The binder covered a patch of its target, a translational machinery protein, where several strands and the loop joining two of them lie beside a helix. Nonpolar side chains lined the middle of this surface, with charged and polar ones around the rim.

Target sequence: MSFFHAVLLIDHHTAKILQFDAKQVEIETVFEKTLHTRQHNSEVRTEHEFFTEVCNALDGITEILVVGSHMAQADFRRNIEKHHAAVAKRVVGWETVDHPTDAQLVAFARHYFAEHEREAQSPPAE

Starting minibinder, 92 residues long: SNLTAEKFLALERAVRIELALFMKEFIETGDLKLEERFFKKMKKKYSEEDYNTLFAFFLLYFFAKENKGPNYQESYKYMDEVLKAALKEAAQ

This is the structural model for those sequences.
């Protein structure tokens, strides 16, 4: 049962997930785990584990807007296309912004998600 | 019920008035730098839980205001009443 919208602000170390519908908003922050070793392969596994935790937090979400730097989005997109196809299919937009404010996140959500209702109520397409 | 509005109403009166006064100014100006400064201040001043409650009310209020779905419009009307009540308390 999927009826939530989500805005995901992603970088390589944190993910801020705003999940909402008409009556509730949930805000979750997922952090990359502290490295336990200075060996090279631990850092690669940590990033993949981090993106997996982000995708688990997005479970059941109907429409996802991803916001972040170009590099963070590219790495996340590559990961979900390879490992989390169901999540990848639910991404409806990608906005490249470095260090967006919370107000910018709200504005992106309004633009991307509200447009579906305007189109349903506007018989002529222009 | 509107859980976002109910969590906001559960906050201390002074905290609700702080958000309400900011939101009034933001509605009048549209100043994104004002919004940025306000939430940066709130993040330092309050617990993560209280900060998230304030931000959630802000997010849903403006998203619902511009969304024409009946559930969103119902939520907007209620949240606008809550906002106006907090502004009346601020004027007292």
């Amino acid at each position: 049962m999927s009826f939530f919208h989500a805005v995901l602000l992603i970088d390589h170390h944190t993910a801020k997930i705003l999940q909402f519908d008409a009556k509730q908003v949930e805000i979750e922050t997922v952090f990359e785990k502290t490295l336990h070793t200075r060996q090279h392969n631990s850092e690669v596994r940590t990033e993949h584990e981090f993106f997996t935790e982000v995708c688990n937090a997005l479970d059941g979400i109907t429409e996802i807007l991803v916001v972040g730097s170009h590099m963070a989005q590219a790495d996340f997109r590559r990961n979900i296309e390879k490992h989390h196809a169901a999540v990848a299919k639910r991404v409806v937009g990608w906005e490249t912004v470095d260090h967006p404010t919370d107000a910018q996140l709200v504005a992106f959500a309004r633009h991307y998600f509200a447009e579906h209702e305007r189109e349903a109520q506007s018989p002529p397409a222009e | 019920s509107n859980l976002t509005a109910e969590k906001f109403l559960a906050l201390e009166r002074a905290v609700r008035i702080e958000l309400a006064l900011f939101m009034k100014e933001f509605i009048e100006t549209g100043d994104l730098k004002l919004e940025e400064r306000f939430f940066k201040k709130m993040k330092k001043k309050y617990s993560e839980e209280d900060y998230n409650t304030l931000f959630a009310f802000f997010l849903l209020y403006f998203f619902a205001k511009e969304n024409k779905g009946p559930n969103y419009q119902e939520s907007y009307k209620y949240m606008d009443e809550v906002l106006k009540a907090a502004l009346k308390e601020a004027a007292q």

All structures and changes in binding here came from prediction, with nothing measured. Each candidate was made from, and compared with, the best design up to that point, called the parent sequence.

F63E+Y72V ranked far worse than the starting design. Binder Phe63, on helix 4, had rested against the target's Phe20, Arg110 and Phe113, while Tyr72 on helix 5 had covered target Asp21 and Ala22. The candidate could not be placed reliably on the target. A carboxylate among aromatic rings is plausibly costly, but the smaller side chain at position 72 may also have contributed.

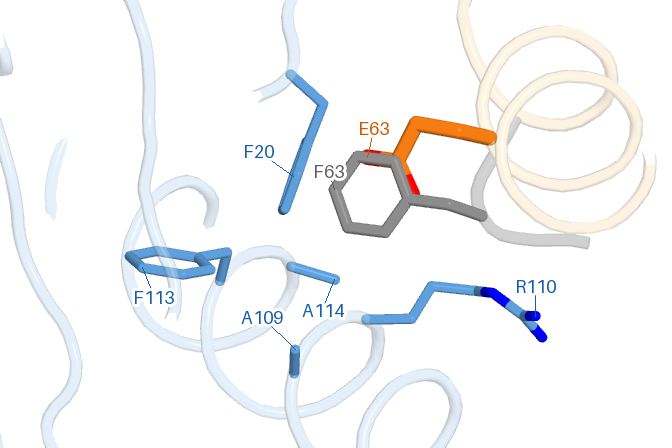
F63E near target Phe20, Arg110 and Phe113, with the old side chain in gray, the new one in orange and target residues in blue. Dashes in these pictures mark polar contacts in a single prediction; only those that persist from model to model count as bonds in the text.

L59K produced a large predicted loss. In the middle of binder helix 4, Leu59 had nestled among target Phe20, Val25 and Val106, and with lysine there no dependable binding arrangement emerged. Those nonpolar neighbours offer nothing to compensate a buried charge, which probably explains the result.

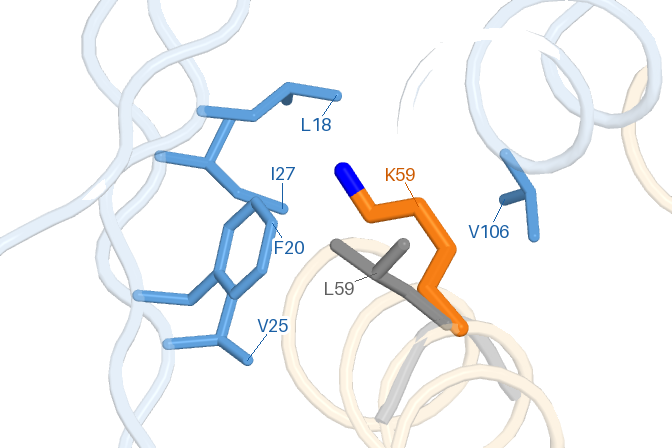
L59K laid onto the parent's pose, among target Leu18, Phe20, Val25 and Val106.

With N2T, the ranking stayed about level. Asn2, in the binder's N-terminal loop, had only grazed target Ala22 and Lys23. Threonine sat more firmly against Lys23, while elsewhere binder Glu66 lost its salt bridge to target Arg110. With no net benefit, the starting design remained the parent sequence.

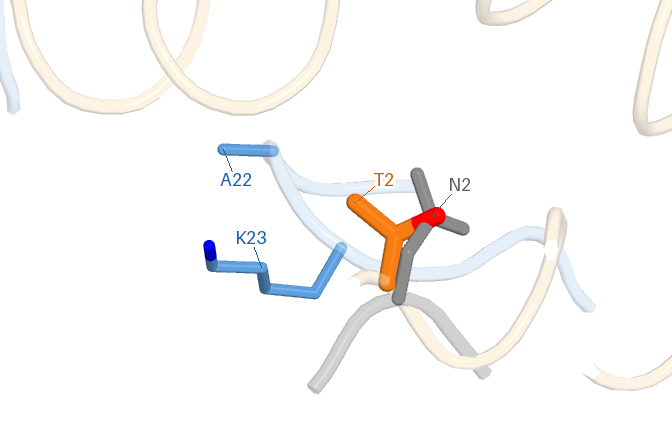
N2T beside target Ala22 and Lys23.

F62M gave a predicted gain. Phe62 on binder helix 4 had scarcely reached target Arg110, whereas methionine lay against it, and binder Asn67 picked up contact with target Glu117. A flexible nonpolar chain may follow the hydrocarbon stem of an arginine more easily than a rigid ring can. This candidate became the parent sequence.

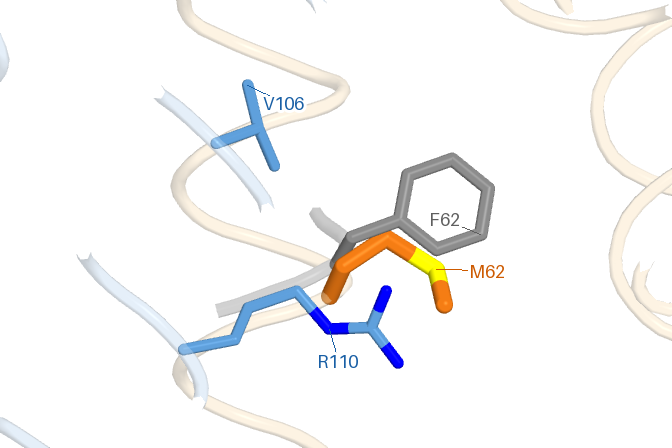
F62M next to target Val106 and Arg110.

Y51K+A56V was expected to hurt badly. On binder helix 4, Lys51 turned the tyrosine's hydrogen bond with target Asp102 into a salt bridge, and Val56 reached target Ile27 as well as the Val25 that alanine had touched. Both looked reasonable locally, but binder Phe55 came off target Ile27, and binder Asn67 off target Glu117. The branched valine may have crowded the helix against the strand, although neither replacement was tested alone.

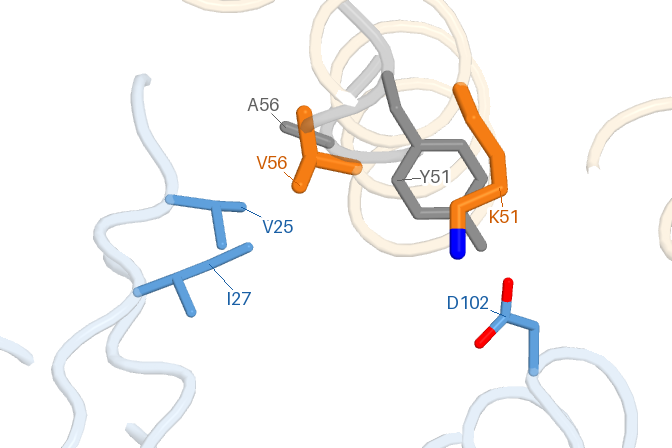
Y51K+A56V with target Val25, Ile27 and Asp102.

F26Y+L60K also ranked far worse. Phe26 on binder helix 2 had made only marginal contact with target Arg110, while Leu60 on helix 4 had fitted against target Ala22, Lys23 and Val25. The modelled complex was too uncertain to show new contacts. Lysine seemed the likelier culprit, since it would put a positive charge beside a valine and another lysine, but that remained an inference.

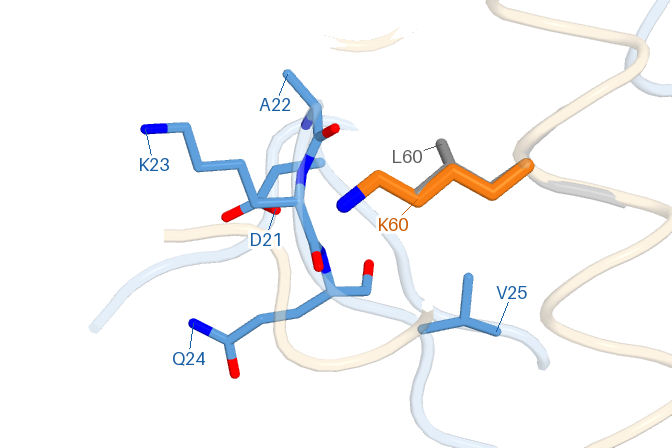
L60K superimposed on the parent's pose, beside target Ala22, Lys23 and Val25.

For E35F+A56V, the predicted loss was large. Glu35 on binder helix 3 had leaned on target Ala103, and binder Ala56 on target Val25. With both enlarged, no trustworthy pose was found. A56V had now appeared in two poor candidates, suggesting limited room there, though the bulky ring at position 35 could have done its own damage.

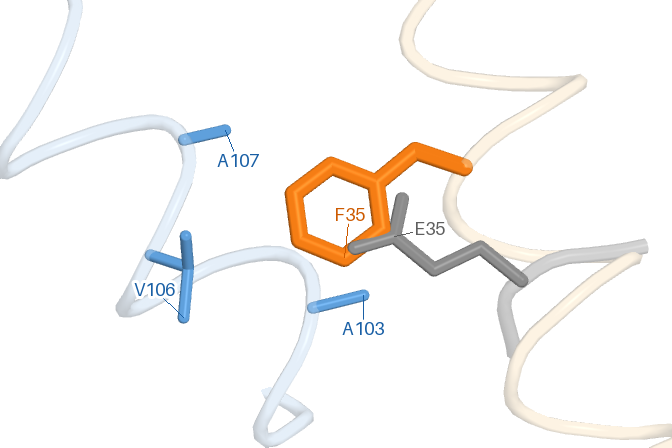
E35F near target Ala103, Val106 and Ala107.

M62R ranked far below the parent sequence. Binder Met62 had lain along target Arg110, but arginine found no lasting partner and the binder shifted on the surface. Binder Phe63 and Asn67 lost contact with target Ala109 and Glu117 respectively, and binder Tyr72 lost a hydrogen bond to target His5. Repulsion between the two arginines was a plausible cause.

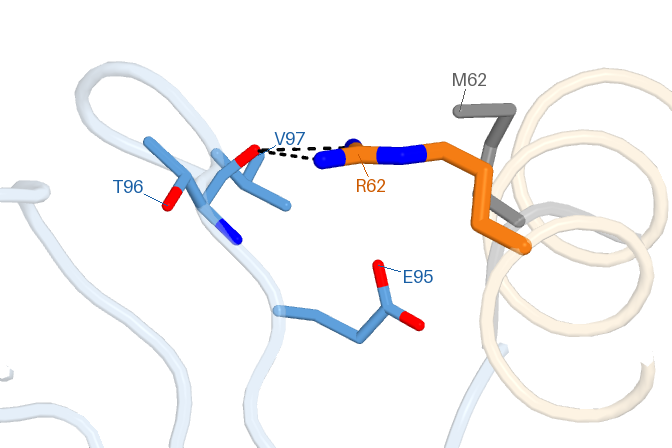
M62R with the old binder laid onto the new pose, showing target Glu95, Thr96 and Val97.

At the same position, M62Q brought a predicted loss. Glutamine merely brushed target Val106 and Arg110, giving up methionine's closer fit to the arginine. The contacts of binder Phe55 with target Ile27 and binder Asn67 with target Glu117 disappeared too. Since glutamine is about as long and flexible as methionine, nonpolar character appeared to matter here along with shape.

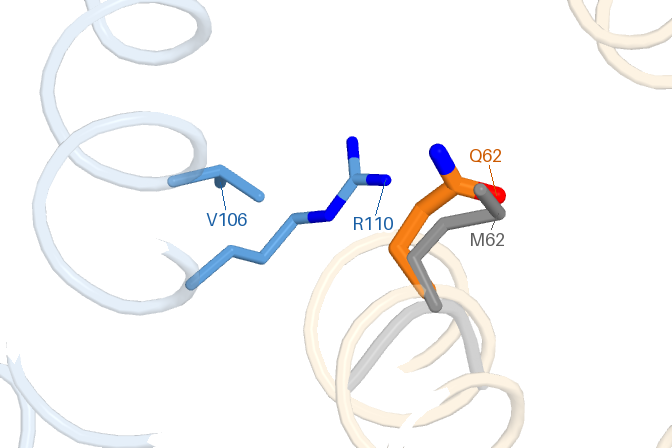
M62Q beside target Val106 and Arg110.

F55K was expected to weaken binding severely. Phe55 on binder helix 4 had spanned target Leu18, Ile27, Asp102 and Val106. Lysine kept Ile27 and formed a salt bridge with Asp102, but abandoned Leu18 and Val106. New contacts appeared around target Thr101, Ala103 and Gln104, while binder Tyr51 and Thr4 lost hydrogen bonds to target Asp102 and Lys23 respectively. The ion pair apparently could not repay the lost nonpolar packing and the disturbance around it.

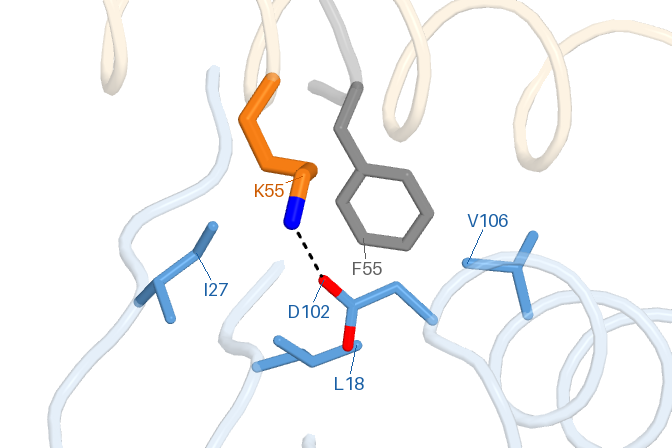
F55K among target Leu18, Ile27, Asp102 and Val106.

A large predicted loss followed F55Y+L59G. Together, binder Phe55 and Leu59 had covered the target's nonpolar centre of Leu18, Phe20, Val25, Ile27 and Val106, and the candidate had no convincing placement. Glycine would be expected to leave a cavity and loosen the helix, while tyrosine adds a hydroxyl that needs a partner. Their shares of the loss could not be separated.

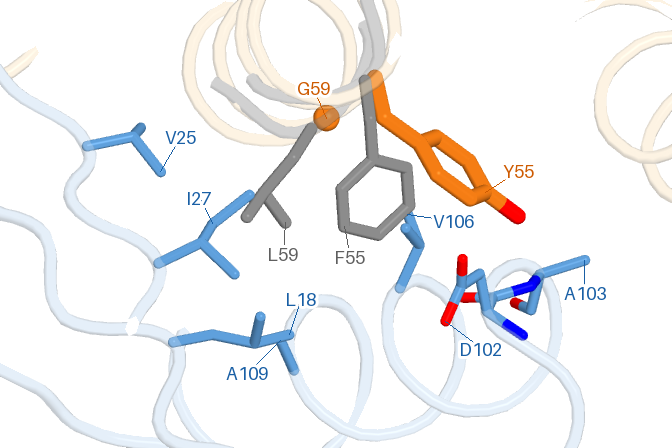
F55Y+L59G laid onto the parent's pose, facing target Leu18, Val25, Ile27, Asp102 and Val106.

K68E made essentially no difference to the ranking. Lys68, in the loop after binder helix 4, had touched target Arg118, whereas glutamate held no consistent contact despite its complementary charge. That peripheral interaction seemed dispensable, and the replacement was not carried forward.

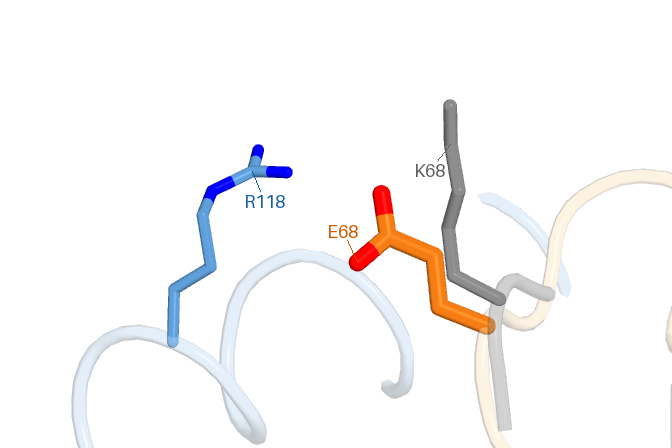
K68E near target Arg118.

F63Y+K68E ranked worse. Binder Tyr63 retained the phenylalanine's contacts with target His5, Phe20, Ala109, Arg110 and Phe113, and added a hydrogen bond to His5. Binder Glu68 again had no stable partner, and binder Asn67 let go of target Glu117. Because K68E alone had been neutral, suspicion fell on the tyrosine, whose hydroxyl may have cost more to remove from water than its hydrogen bond returned.

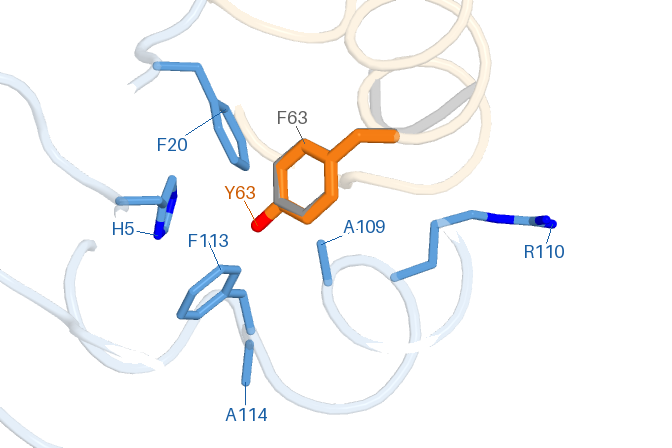
F63Y surrounded by target His5, Phe20, Ala109, Arg110 and Phe113.

L60M was expected to hurt. Like binder Leu60, methionine touched target Ala22, Lys23 and Val25, and it also reached Gln24. However, binder Thr4 lost a hydrogen bond to the backbone of target Lys23. The longer side chain may have disturbed the way the binder's first helix met this loop.

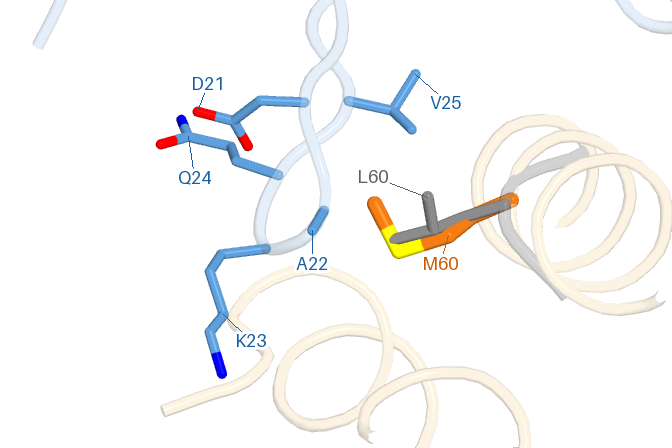
L60M along the target stretch from Asp21 to Val25.

T4E+S75Y came out as a predicted loss. On binder helix 1, Glu4 preserved the main-chain pairing with target Lys23 and a hydrogen bond to the Val25 backbone, but lacked threonine's additional bond to the Lys23 backbone. On helix 5, Tyr75 traded serine's hydrogen bond to the backbone of target Ala22 for packing against Ala22 and Lys23. Binder Phe63 also drew away from target Ala109 and Arg110. Small hydroxyl side chains may suit this exposed backbone better, though either replacement could have been responsible.

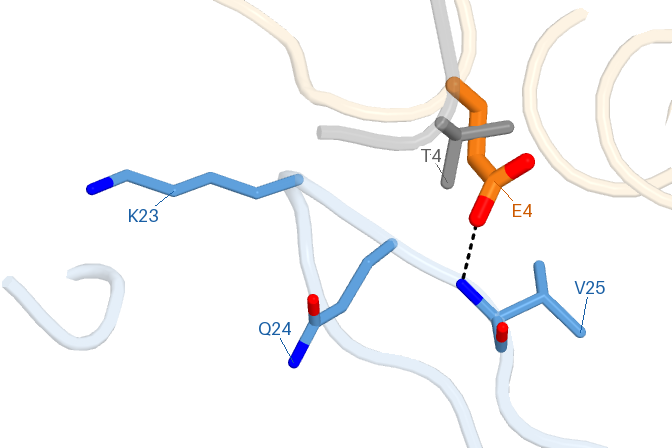
T4E beside target Lys23, Gln24 and Val25.

L3M+F55L ranked better. Met3 on binder helix 1 did what leucine had done, pairing with the backbone of target Lys23 and touching Gln24. Binder Leu55 kept the ring's contacts with target Ile27, Asp102 and Val106 but no longer reached Leu18. Meanwhile, binder Tyr51 settled against target Asp102, and binder Tyr72 stopped packing against target His5. These contacts did not clearly explain the gain, but position 55 evidently did not need an aromatic ring. Both replacements entered the parent sequence.

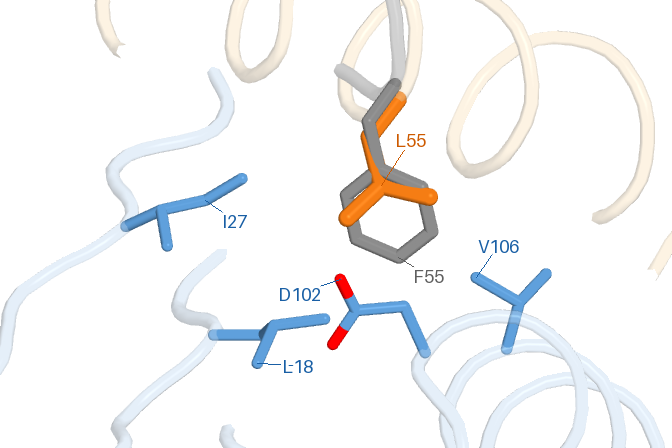
F55L with target Leu18, Ile27, Asp102 and Val106.

E36D+F63I was expected to help. Glu36 on binder helix 3 had only skimmed target Thr101 and Ala103, while the shorter aspartate sat against Thr101 and hydrogen-bonded to it. Binder Ile63 kept target Phe20 and exchanged the ring's contacts with His5 and Phe113 for Ala109 and Arg110. Nearby, binder Leu59 reached target Leu18, binder Glu66 met target Ala114, and binder Asn67 bonded to the backbone of target Phe113, although binder Met3 and Leu55 lost target Gln24 and Val106 respectively. The new polar contact, a closer seating of helix 4, or both could have accounted for the gain. The pair was carried forward.

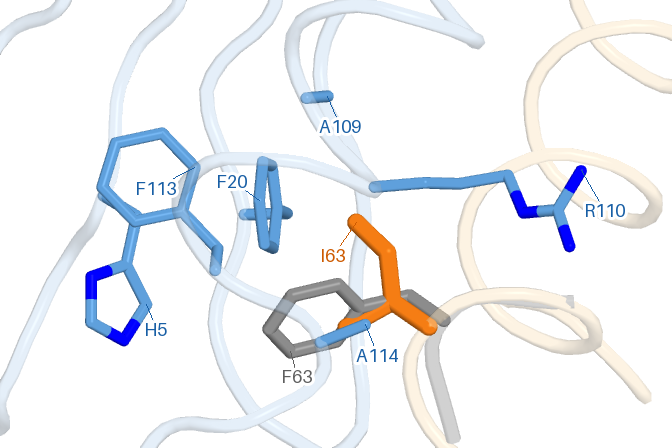
F63I among target His5, Phe20, Ala109, Arg110 and Phe113.

G69E ranked worse than this updated parent sequence. Binder Gly69, in the loop after helix 4, had lain just within reach of target His116 and Glu119. Glutamate put a negative charge near target Glu117, and binder Glu66 lost its salt bridge to target Arg110, while both it and Asn67 left target Ala114. Repulsion probably unsettled this end of the interface, outweighing gains such as a salt bridge from binder Lys43 to target Asp102.

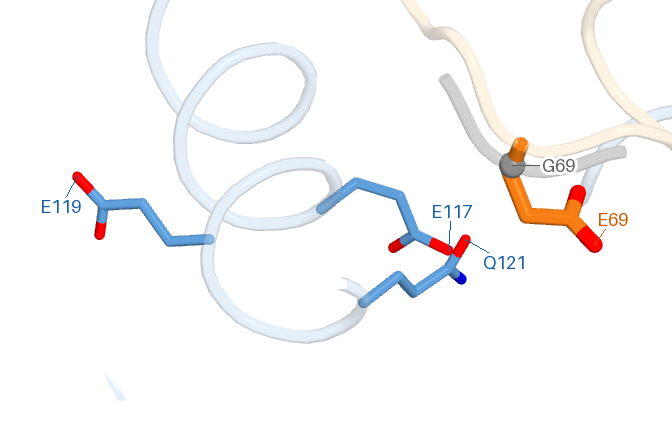
G69E near target Glu117, Glu119 and Gln121.

L60F+K68R carried a large predicted loss. Binder Phe60 added target Gln24 to leucine's contacts, and binder Arg68 formed a salt bridge with target Glu117, which lysine had simply touched. Yet binder Met3 and Thr4 both lost their main-chain hydrogen bonds to target Lys23, and binder Glu66 came off target Ala114. The resemblance to L60M suggested that extra bulk at position 60 pried helix 1 from the target loop, although K68R was not tested separately.

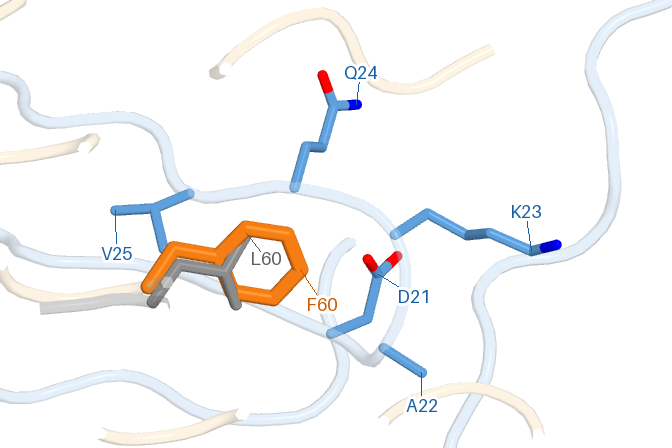
L60F against target Ala22, Lys23, Gln24 and Val25.

The best design overall combined L3M+E36D+F55L+F62M+F63I. It ranked far better than the start, and its interface was predicted with confidence.

Final sequence: SNMTAEKFLALERAVRIELALFMKEFIETGDLKLEDRFFKKMKKKYSEEDYNTLLAFFLLYMIAKENKGPNYQESYKYMDEVLKAALKEAAQ

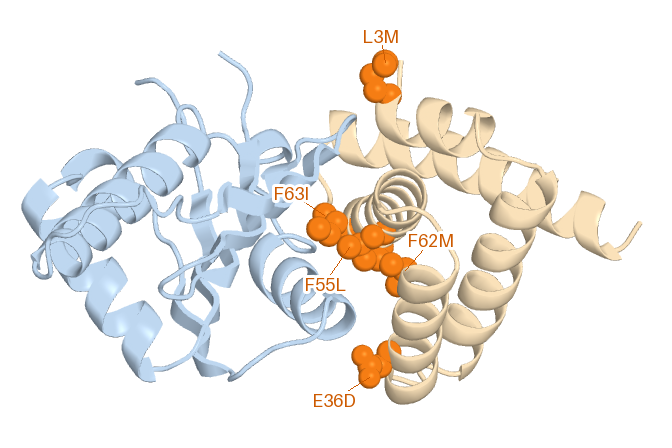
The whole final complex, with the target in pale blue, the binder in pale orange and side chains that differ from the start as orange spheres.

Taken together, the predictions favored a binder helix laying nonpolar side chains across target Leu18, Phe20, Val25, Ile27 and Val106 and onward to Arg110. On the binder, that meant leucine at positions 55, 59 and 60, flexible methionine at 62, isoleucine at 63 and probably a small residue at 56. The support for Leu55 and Ile63, like that for Met3 and Asp36, came only from paired replacements.

Around that centre, the favored design held the target backbone from Ala22 to Val25 through the binder's main chain at positions 3 and 4 and its small hydroxyl residues Thr4 and Ser75. Binder Asp36, Tyr51, Glu66 and Asn67 supplied polar partners for target Thr101, Asp102, Arg110 and the Phe113 backbone, respectively. The predictions argued against charged or polar groups in the nonpolar centre, side chains longer or bulkier than leucine at binder position 60, and an acid at position 69 near target Glu117. An added salt bridge or hydrogen bond was not expected to help when it came at the expense of the central packing or the backbone pairing.